# Substitutions in a nanobody against FlgA

Target, the flagellar basal body P-ring formation chaperone FlgA from Polynucleobacter: MLKITSFSVLKVILLGASLFAGQAFAQAPPALDKEIRTLVAKHPAMLNYKTSVEYVDPRIKVPDCPGGYEIELPTRTRLWGRVNIPVRCNKGAKWFVSLPVKIQVFGQYLVSSRQIQGNSRLSQGDFVLSEGDLSDLPDGFVQKPEDALGRQVIRPIAPGNPIFLNNLRESSVIRVGDQVKVKIVGSGFEAAGSGVAQSGGSSGDSVKVKMPDGQALQGKVIGPSTVEIKIN

Starting nanobody (VHH): EVQLVESGGGLVQPGGSLRLSCAASGRTSSIILMGWFRQAPGQEREFVALILIALGKIDYSDSAKGRFTISRDNAKNTVYLQMNSLKPEDTGVYFCAAVLNGPPFEDYWGQGTQVTVSS

Structure prediction before any mutation:
């Protein structure tokens, strides 16, 4: 019988994490593991999510670094899914490892609740919030109902599928109270500013906009949050 | 209905100054824009300066920038055009215009005031 009765790791989680006596099979050293998980959880893209980190290549064994690890996480890209984390030691030892990990992120996203036809506009009954592993989704999934409501669908969506931004046209719907961009066009001049919608409409519709001087001017919806007021 | 009355035109030497006035009367609370246009003999009327009251913005033609200043007296529904560094090319009839809130947006014009820049 093996005397590896399982592992000191066992005092925390006695399953897949443990066993390891004599450590036939290494992960990141405990200090490195803690640092990586902390950096992932504090990453700006991760602050509102539950995260996990999985080491995906058991043949990689990261050495100790007496002087402390130098870890470089991407700052401009999504950190989700399979990534390689550069880990460097320059004090007390000298080495570099590109450490492959899988970073999972859990949160909410919109999922179709029925068949949605192409060229139709999304309404409240067309989708629900679902929760799951966002790291398994292609980029551009929609997470907030307000980012999808009233937008026209380009390609049909079968029931139970995520809603993606690249399958939605820009919304031209203006509602009462919306802050709108105002383009005033006249003979020989053009000016831009902002106002507050006092009536609603979609592209091509006439709406009223309260201007900074307090007057309500009538204009035409020409695009997202944009009203044109033509003066002849 | 709005009536516009221009004043302040006249004869001036090159490099001189004039101040035009435009007094509005009638339904002045509906005015969204007031401005100045000019017309030289044999030419089309051209934009000079405007106040877009609805947005609180002022605009000038390229020929007016840096030399002309439009301003408004809030209490009197009067706009002014201060014209400095006048050139012979500035000669023409200067019209005040106002646009009333619509729809339709209706424009009203004054009778014009002559400006002549000549030695």
């Amino acid at each position: 019988m093996l005397k590896i009765t399982s592992f000191s790791v066992l005092k925390v989680i006695l399953l897949g994490a443990s066993l390891f006596a004599g450590q036939a099979f290494a992960q990141a050293p405990p200090a490195l593991d803690k640092e990586i998980r902390t950096l992932v959880a504090k990453h700006p893209a991760m602050l509102n999510y539950k995260t996990s980190v999985e080491y995906v290549d058991p043949r990689i064994k990261v050495p100790d670094c007496p002087g402390g690890y130098e870890i470089e996480l991407p700052t401009r890209t999504r950190l989700w899914g399979r990534v390689n984390i550069p880990v460097r030691c320059n004090k007390g030892a000298k080495w570099f490892v590109s450490l492959p990990v899988k970073i999972q992120v859990f949160g909410q996203y919109l999922v179709s609740s029925r068949q949605i036809q192409g060229n139709s506009r999304l309404s409240q009954g067309d989708f629900v919030l679902s929760e799951g592993d966002l790291s398994d989704l292609p980029d551009g999934f929609v997470q907030k109902p307000e980012d999808a409501l009233g937008r026209q669908v380009i390609r049909p969506i079968a029931p139970g599928n995520p809603i993606f931004l690249n399958n939605l046209r820009e919304s031209s719907v203006i509602r009462v109270g919306d802050q709108v961009k105002v383009k005033i066009v006249g003979s020989g001049f053009e000016a831009a500013g902002s106002g507050v919608a006092q009536s609603g409409g979609s592209s091509g519709d006439s709406v009223k906009v309260k201007m900074p001087d307090g007057q309500a001017l009538q204009g035409k919806v020409i695009g997202p949050s944009t009203v044109e007021i033509k003066i002849n | 209905e709005v009536q516009l009355v221009e004043s302040g035109g006249g004869l001036v030497q090159p490099g001189g100054s004039l101040r035009l006035s435009c007094a509005a009367s009638g339904r002045t609370s509906s005015i969204i824009l007031m401005g100045w246009f000019r017309q030289a003999p044999g030419q089309e009327r051209e934009f000079v300066a405007l106040i877009l009251i609805a947005l609180g913005k002022i605009d000038y033609s390229d020929s007016a920038k840096g030399r002309f200043t439009i301003s408004r007296d809030n209490a009197k529904n009067t706009v002014y055009l201060q014209m400095n560094s006048l050139k012979p090319e500035d000669t023409g009839v200067y019209f005040c215009a106002a646009v009333l809130n619509g729809p339709p947006f209706e424009d009203y014009w004054g009778q014009g005031t002559q400006v002549t820049v000549s030695s």

The site consists of strands and loops near the end of the target sequence. At the start, the binder's CDR2 loop meets target Ile184, Phe189 and Met211, while CDR1 and CDR3 share a patch around target Leu217 and Ile231. Residues are numbered sequentially along each chain, not by an antibody scheme. All structures and outcomes here are predicted by a model, and none comes from an experiment.

1. Q: What does I32M do in the binder's CDR1? A: Predicted binding is greatly reduced, so the starting design stays. Binder Ile32 rests against target Leu217 and Ile231, whereas methionine keeps Leu217 and trades Ile231 for Ile184. Binder Leu52 gains target Ala191, and binder Leu55 loses target Pro212. A branched side chain may fit this spot better than a long, flexible one.

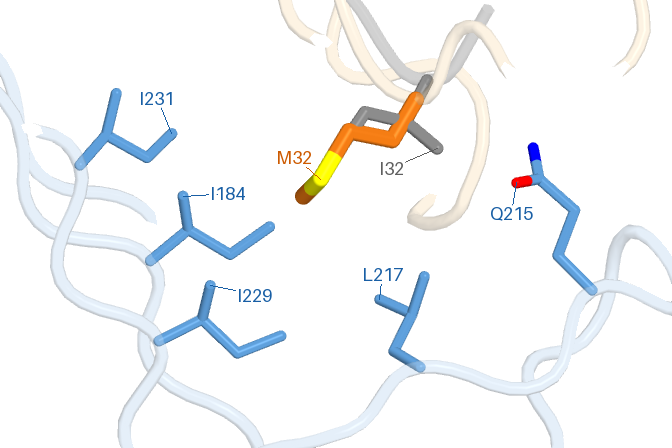
I32M, with the old side chain in gray, the new in orange, and target Ile184, Gln215, Leu217, Ile229 and Ile231 in blue. Dashes in these pictures mark polar contacts in a single prediction; the description keeps to bonds found in a majority of the models.

2. Q: How does L50Y fare in CDR2? A: Predicted binding is about unchanged, and leucine stays. Both side chains lie against target Phe189, so the aromatic ring finds no additional partner.

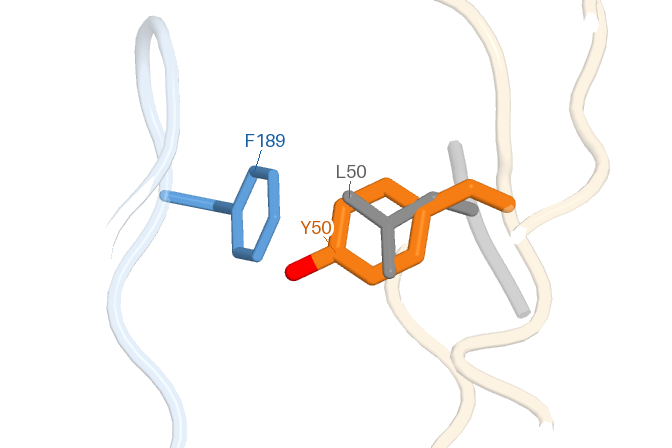
L50Y beside target Phe189.

3. Q: What follows when S29R puts a positive charge in CDR1? A: The variant is roughly level by the score and is set aside. Like serine, arginine only grazes target Gln215, and it forms no salt bridge with the target.

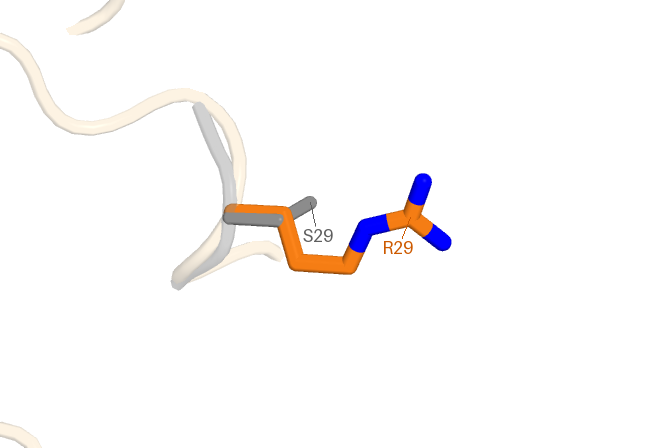
S29R, with no target residue close enough to draw.

4. Q: What is the effect of F105L in CDR3? A: It is expected to reduce affinity and is dropped. Binder Phe105 sits against target Ile229, while leucine merely brushes Ile229, Lys230 and Ile231. Binder Ala54 also loses target Leu217, and binder Pro103 loses target Gln218. Leucine is hydrophobic too, but probably lacks the reach and broad face of the ring.

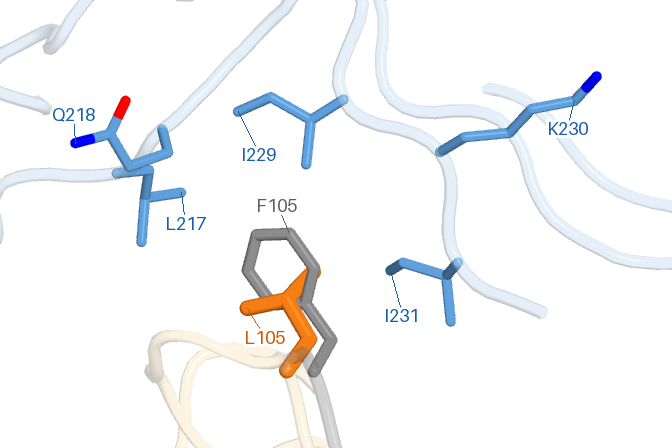
F105L among target Leu217, Gln218, Ile229, Lys230 and Ile231.

5. Q: What happens with D107T, further along CDR3? A: Predicted binding is improved, making this the best design so far. Binder Asp107 has no lasting target contact, and threonine only skims target Ile231 and Asn232. Elsewhere, binder Phe37, Leu52 and Phe105 gain target Phe189, Ala191 and Gln218, respectively, while binder Leu52, Ala54 and Leu55 lose target Ile184, Leu217 and Pro212. Removing a charge beside a hydrophobic patch may help, but these mixed shifts do not establish a cause.

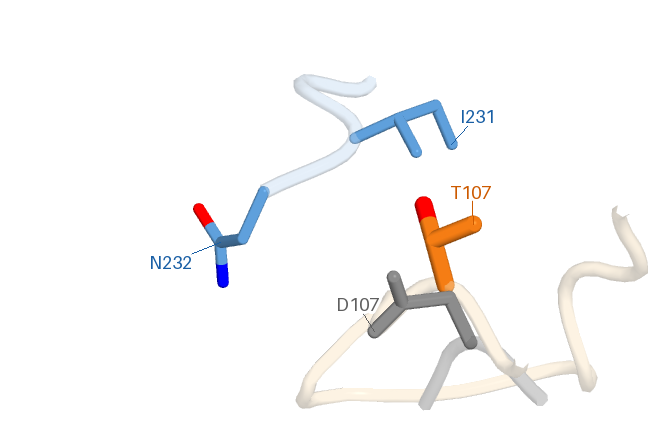
D107T near target Ile231 and Asn232.

6. Q: With Thr107 in the binder, what does the charge reversal E106K do? A: Expected affinity stays much the same, and glutamate remains. Binder Glu106 has only a glancing contact with target Asn232, and lysine has no stable partner. Binder Phe105 loses target Gln218 at no evident cost.

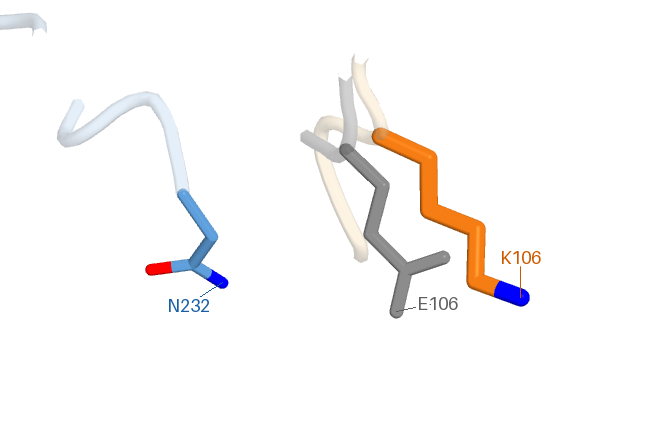
E106K near target Asn232.

7. Q: How does L50I, a swap between isomers, compare? A: It is computed to be about neutral and is not kept. Isoleucine maintains leucine's contact with target Phe189. Binder Leu52 regains target Ile184 and binder Ala54 regains target Leu217, which shows that added contacts need not mean a better design.

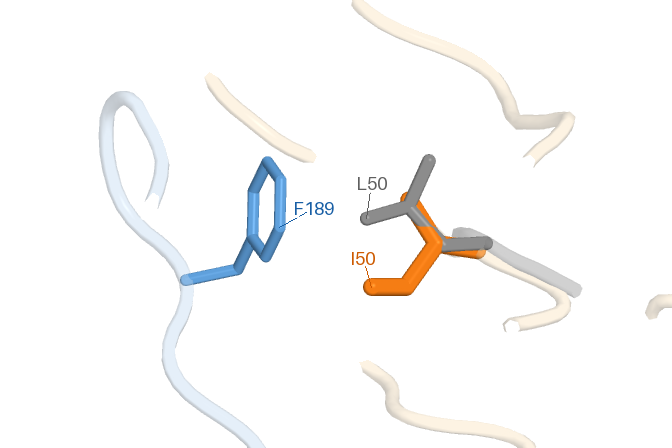
L50I beside target Phe189.

8. Q: What comes of a negative charge in CDR1, through S29D? A: Predicted binding is essentially unchanged, so serine stays. Aspartate makes the same faint contact with target Gln215, suggesting that the position is too peripheral for either charge to matter.

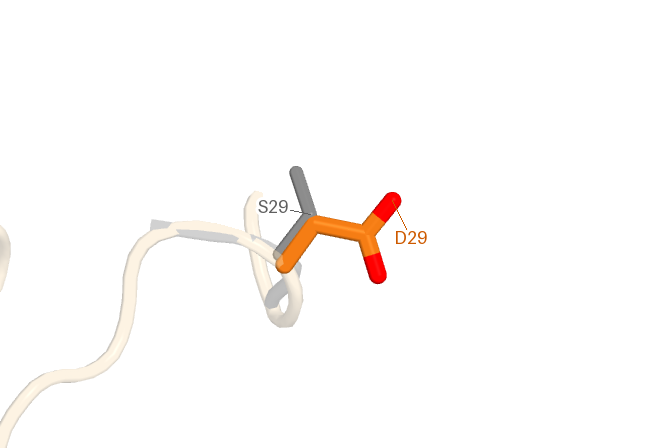
S29D, with no target residue near enough to show.

9. Q: What does V99L, one carbon larger, do in CDR3? A: It is far inferior by the score, and valine stays. Both residues press on target Ile231. With leucine, however, binder Phe105 loses the packing on Ile231 and the backbone hydrogen bond to target Asn232 that it has in the best design so far. Renewed contacts of binder Leu52 with target Ile184 and binder Ala54 with target Leu217 do not compensate. The extra bulk may push Phe105 out of place.

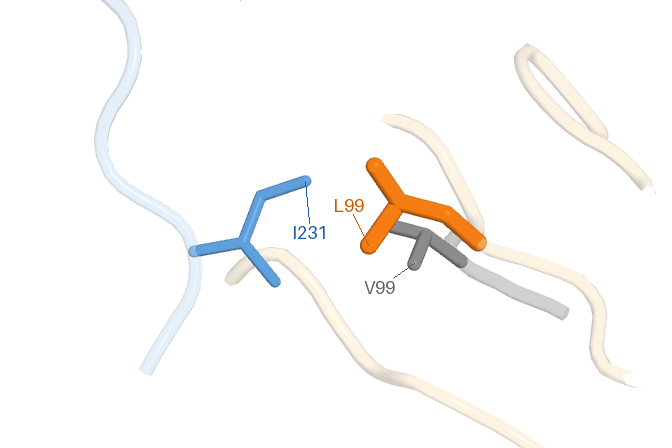
V99L against target Ile231.

10. Q: How does L52F play out in CDR2? A: It is expected to enhance affinity and is carried forward with D107T. Binder Leu52 packs only against target Ala191, whereas phenylalanine spans Ile184, Phe189 and Ala191. The ring plausibly covers this hydrophobic surface more fully, with the small alanine leaving it room. The gain comes although binder Leu33, Leu55 and Phe105 lose target Phe189, Met211 and Gln218, respectively.

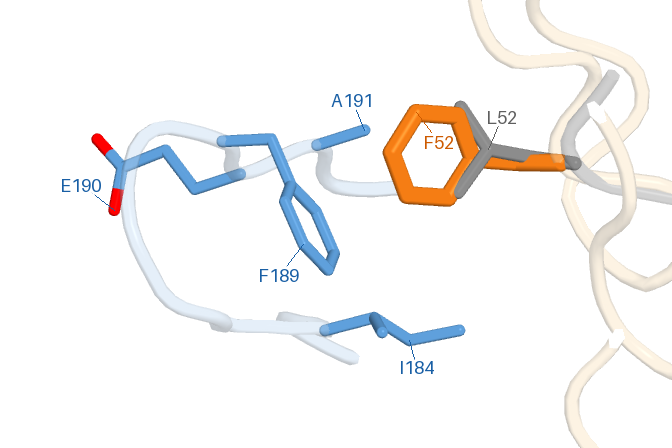
L52F with target Ile184, Phe189, Glu190 and Ala191.

11. Q: What happens when G56R adds a long side chain to CDR2? A: The substitution is computed to be favorable and joins the best design so far. Binder Gly56 has no persistent target contact. Arginine hydrogen-bonds to the backbone of target Pro212 and lies along Pro212 and Asp213, whose negative charge may suit it. Binder Ala54 gains a backbone hydrogen bond with Asp213, and binder Ile32 and Leu55 pick up target Leu217 and Met211, respectively. Arginine may therefore help seat its neighbors as well.

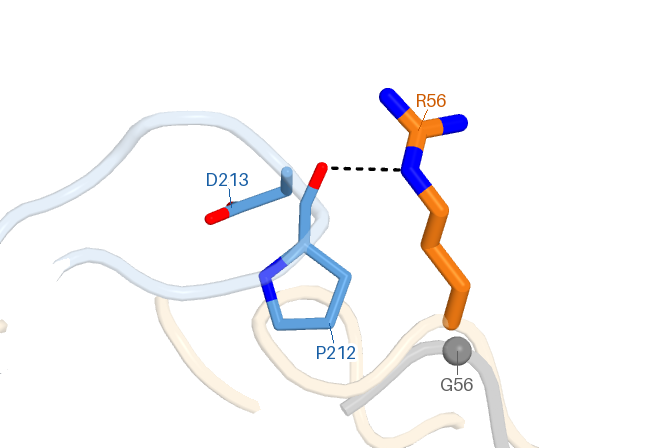
G56R beside target Pro212 and Asp213.

12. Q: What does F105M do to this design? A: Predicted binding is sharply reduced, and phenylalanine stays. Binder Phe105 now contacts target Gln218, Ile229 and Ile231, and its backbone bonds to that of target Asn232. Methionine keeps only Ile229 and adds target Leu217. Binder Ala54, Leu55 and Arg56 also shed contacts, though binder Leu33 regains target Phe189. Together with F105L, this suggests that the ring's shape matters beyond its hydrophobicity.

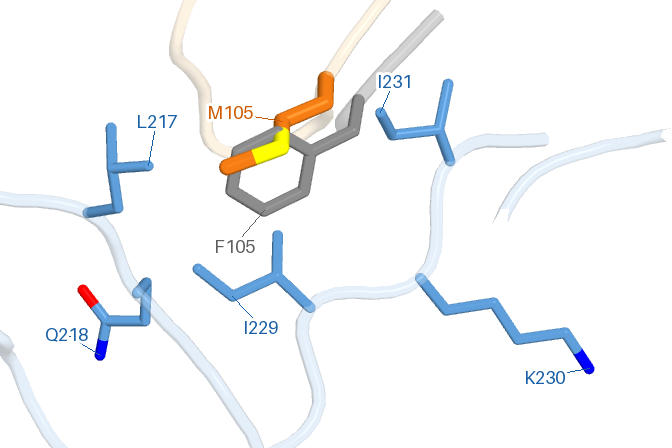
F105M among target Leu217, Gln218, Ile229, Lys230 and Ile231.

13. Q: What does an aromatic ring do in CDR1, with S29F? A: Predicted binding hardly moves, and serine remains. Phenylalanine, like serine, scarcely reaches target Gln215, so it probably buries little surface.

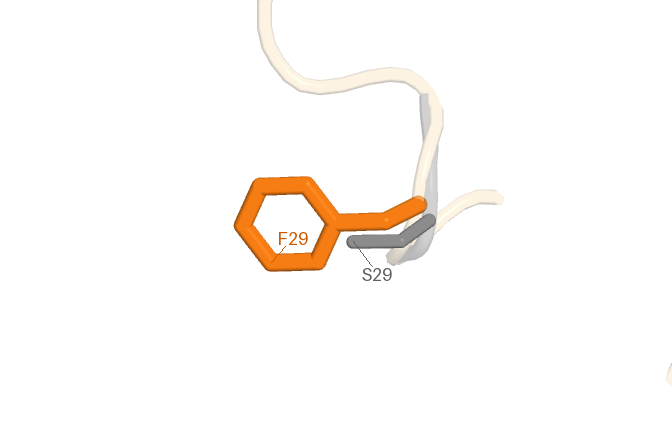
S29F, with no target residue within drawing range.

14. Q: How does L50Y fare in the best design so far? A: It is computed to be strongly unfavorable and is discarded. Either residue still meets target Phe189, while binder Leu33 gains Phe189 and binder Leu55 loses target Ala192. These shifts hardly explain so large a drop. Since the neutral result in trial 2, the binder has acquired L52F + G56R + D107T. Its Phe52 now shares Phe189 and may leave less room for tyrosine, though no variant isolates that effect.

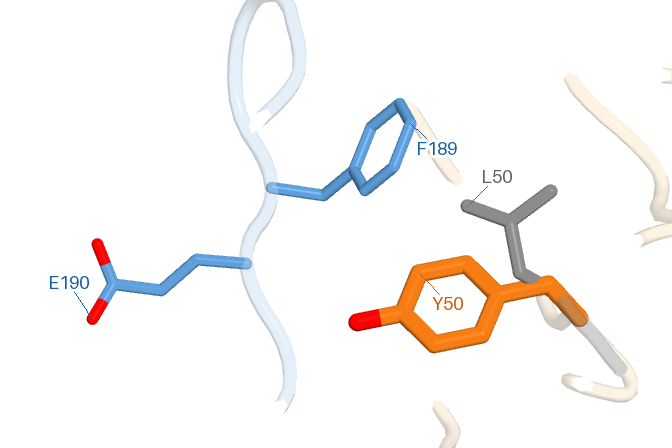
L50Y with target Phe189 and Glu190.

15. Q: What results from shortening a polar CDR3 residue with N101S? A: The two designs are about equal by the score, and asparagine stays. Binder Asn101 hydrogen-bonds to the backbone of target Ala216 and leans on Leu217. Serine only brushes these and target Gln215, and binder Ala54 loses Leu217. The hydrogen bond may be worth little more than the bonds to water that it replaces.

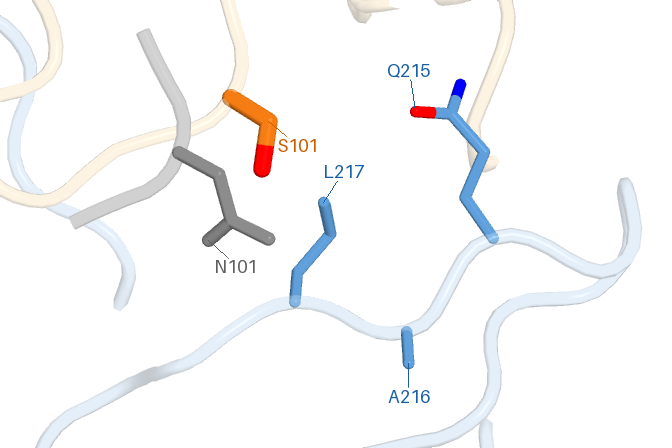
N101S near target Gln215, Ala216 and Leu217.

16. Q: What is the effect of L33E in CDR1? A: It is inferior by the score, so leucine is retained. Binder Leu33 rests on target Ile231, while glutamate lies against target Phe189. A carboxylate among hydrophobic side chains probably gives up water without gaining a charged partner.

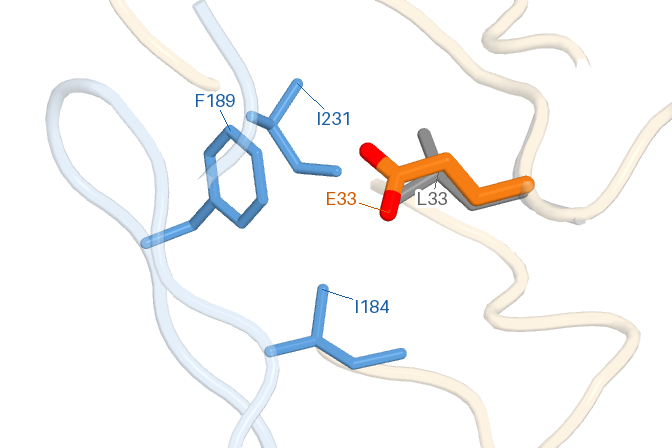
L33E among target Ile184, Phe189 and Ile231.

17. Q: What does S30N do in the same loop? A: Expected affinity is about unchanged, and serine stays. Both polar side chains only graze target Gln215, consistent with a position on the rim of the interface.

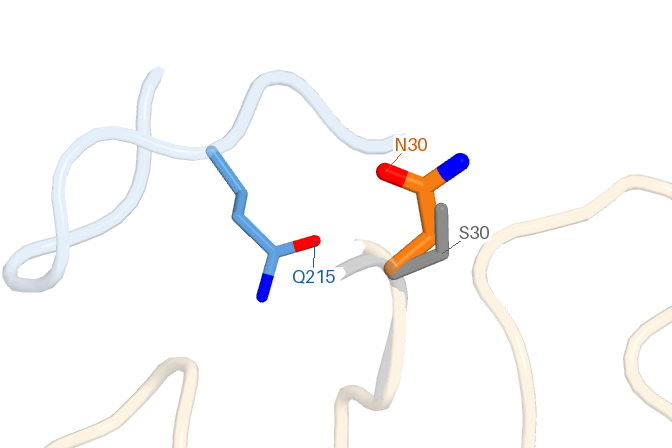
S30N near target Gln215.

The best design overall carries L52F + G56R + D107T. Its predicted binding is greatly improved over the start, and its interface is modelled with confidence.

Final sequence: EVQLVESGGGLVQPGGSLRLSCAASGRTSSIILMGWFRQAPGQEREFVALIFIALRKIDYSDSAKGRFTISRDNAKNTVYLQMNSLKPEDTGVYFCAAVLNGPPFETYWGQGTQVTVSS

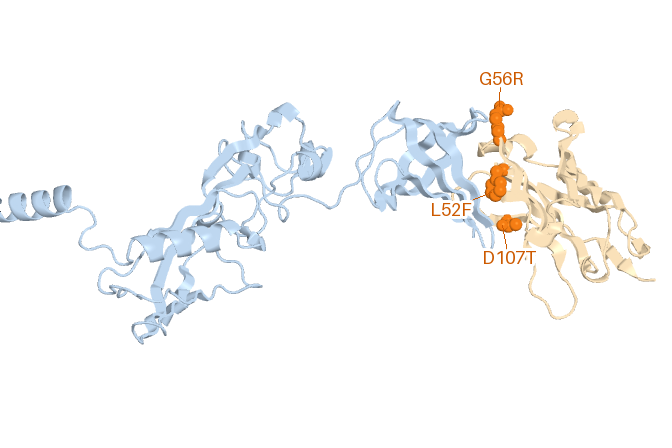
The whole final complex, with the target in pale blue, the binder in pale orange and the side chains of L52F + G56R + D107T as orange spheres.

The predictions favor a binder that covers two hydrophobic patches with closely fitted side chains. Around target Ile184, Phe189 and Ala191, they favor phenylalanine at binder position 52, alongside binder Phe37, Phe47, Leu50 and Leu55. Around target Leu217, Ile229 and Ile231, they favor the binder's branched Ile32, nonpolar Leu33, compact Val99 and aromatic Phe105. At the edges, they prefer arginine at binder position 56, reaching target Pro212 and Asp213, and threonine over aspartate at binder position 107.

Binder positions 29, 30, 101 and 106 tolerate the substitutions tried, without gain. The predictions argue against methionine at 32, glutamate at 33, the extra bulk of leucine at 99, loss of the ring at 105, and tyrosine at 50 once the three retained substitutions are present.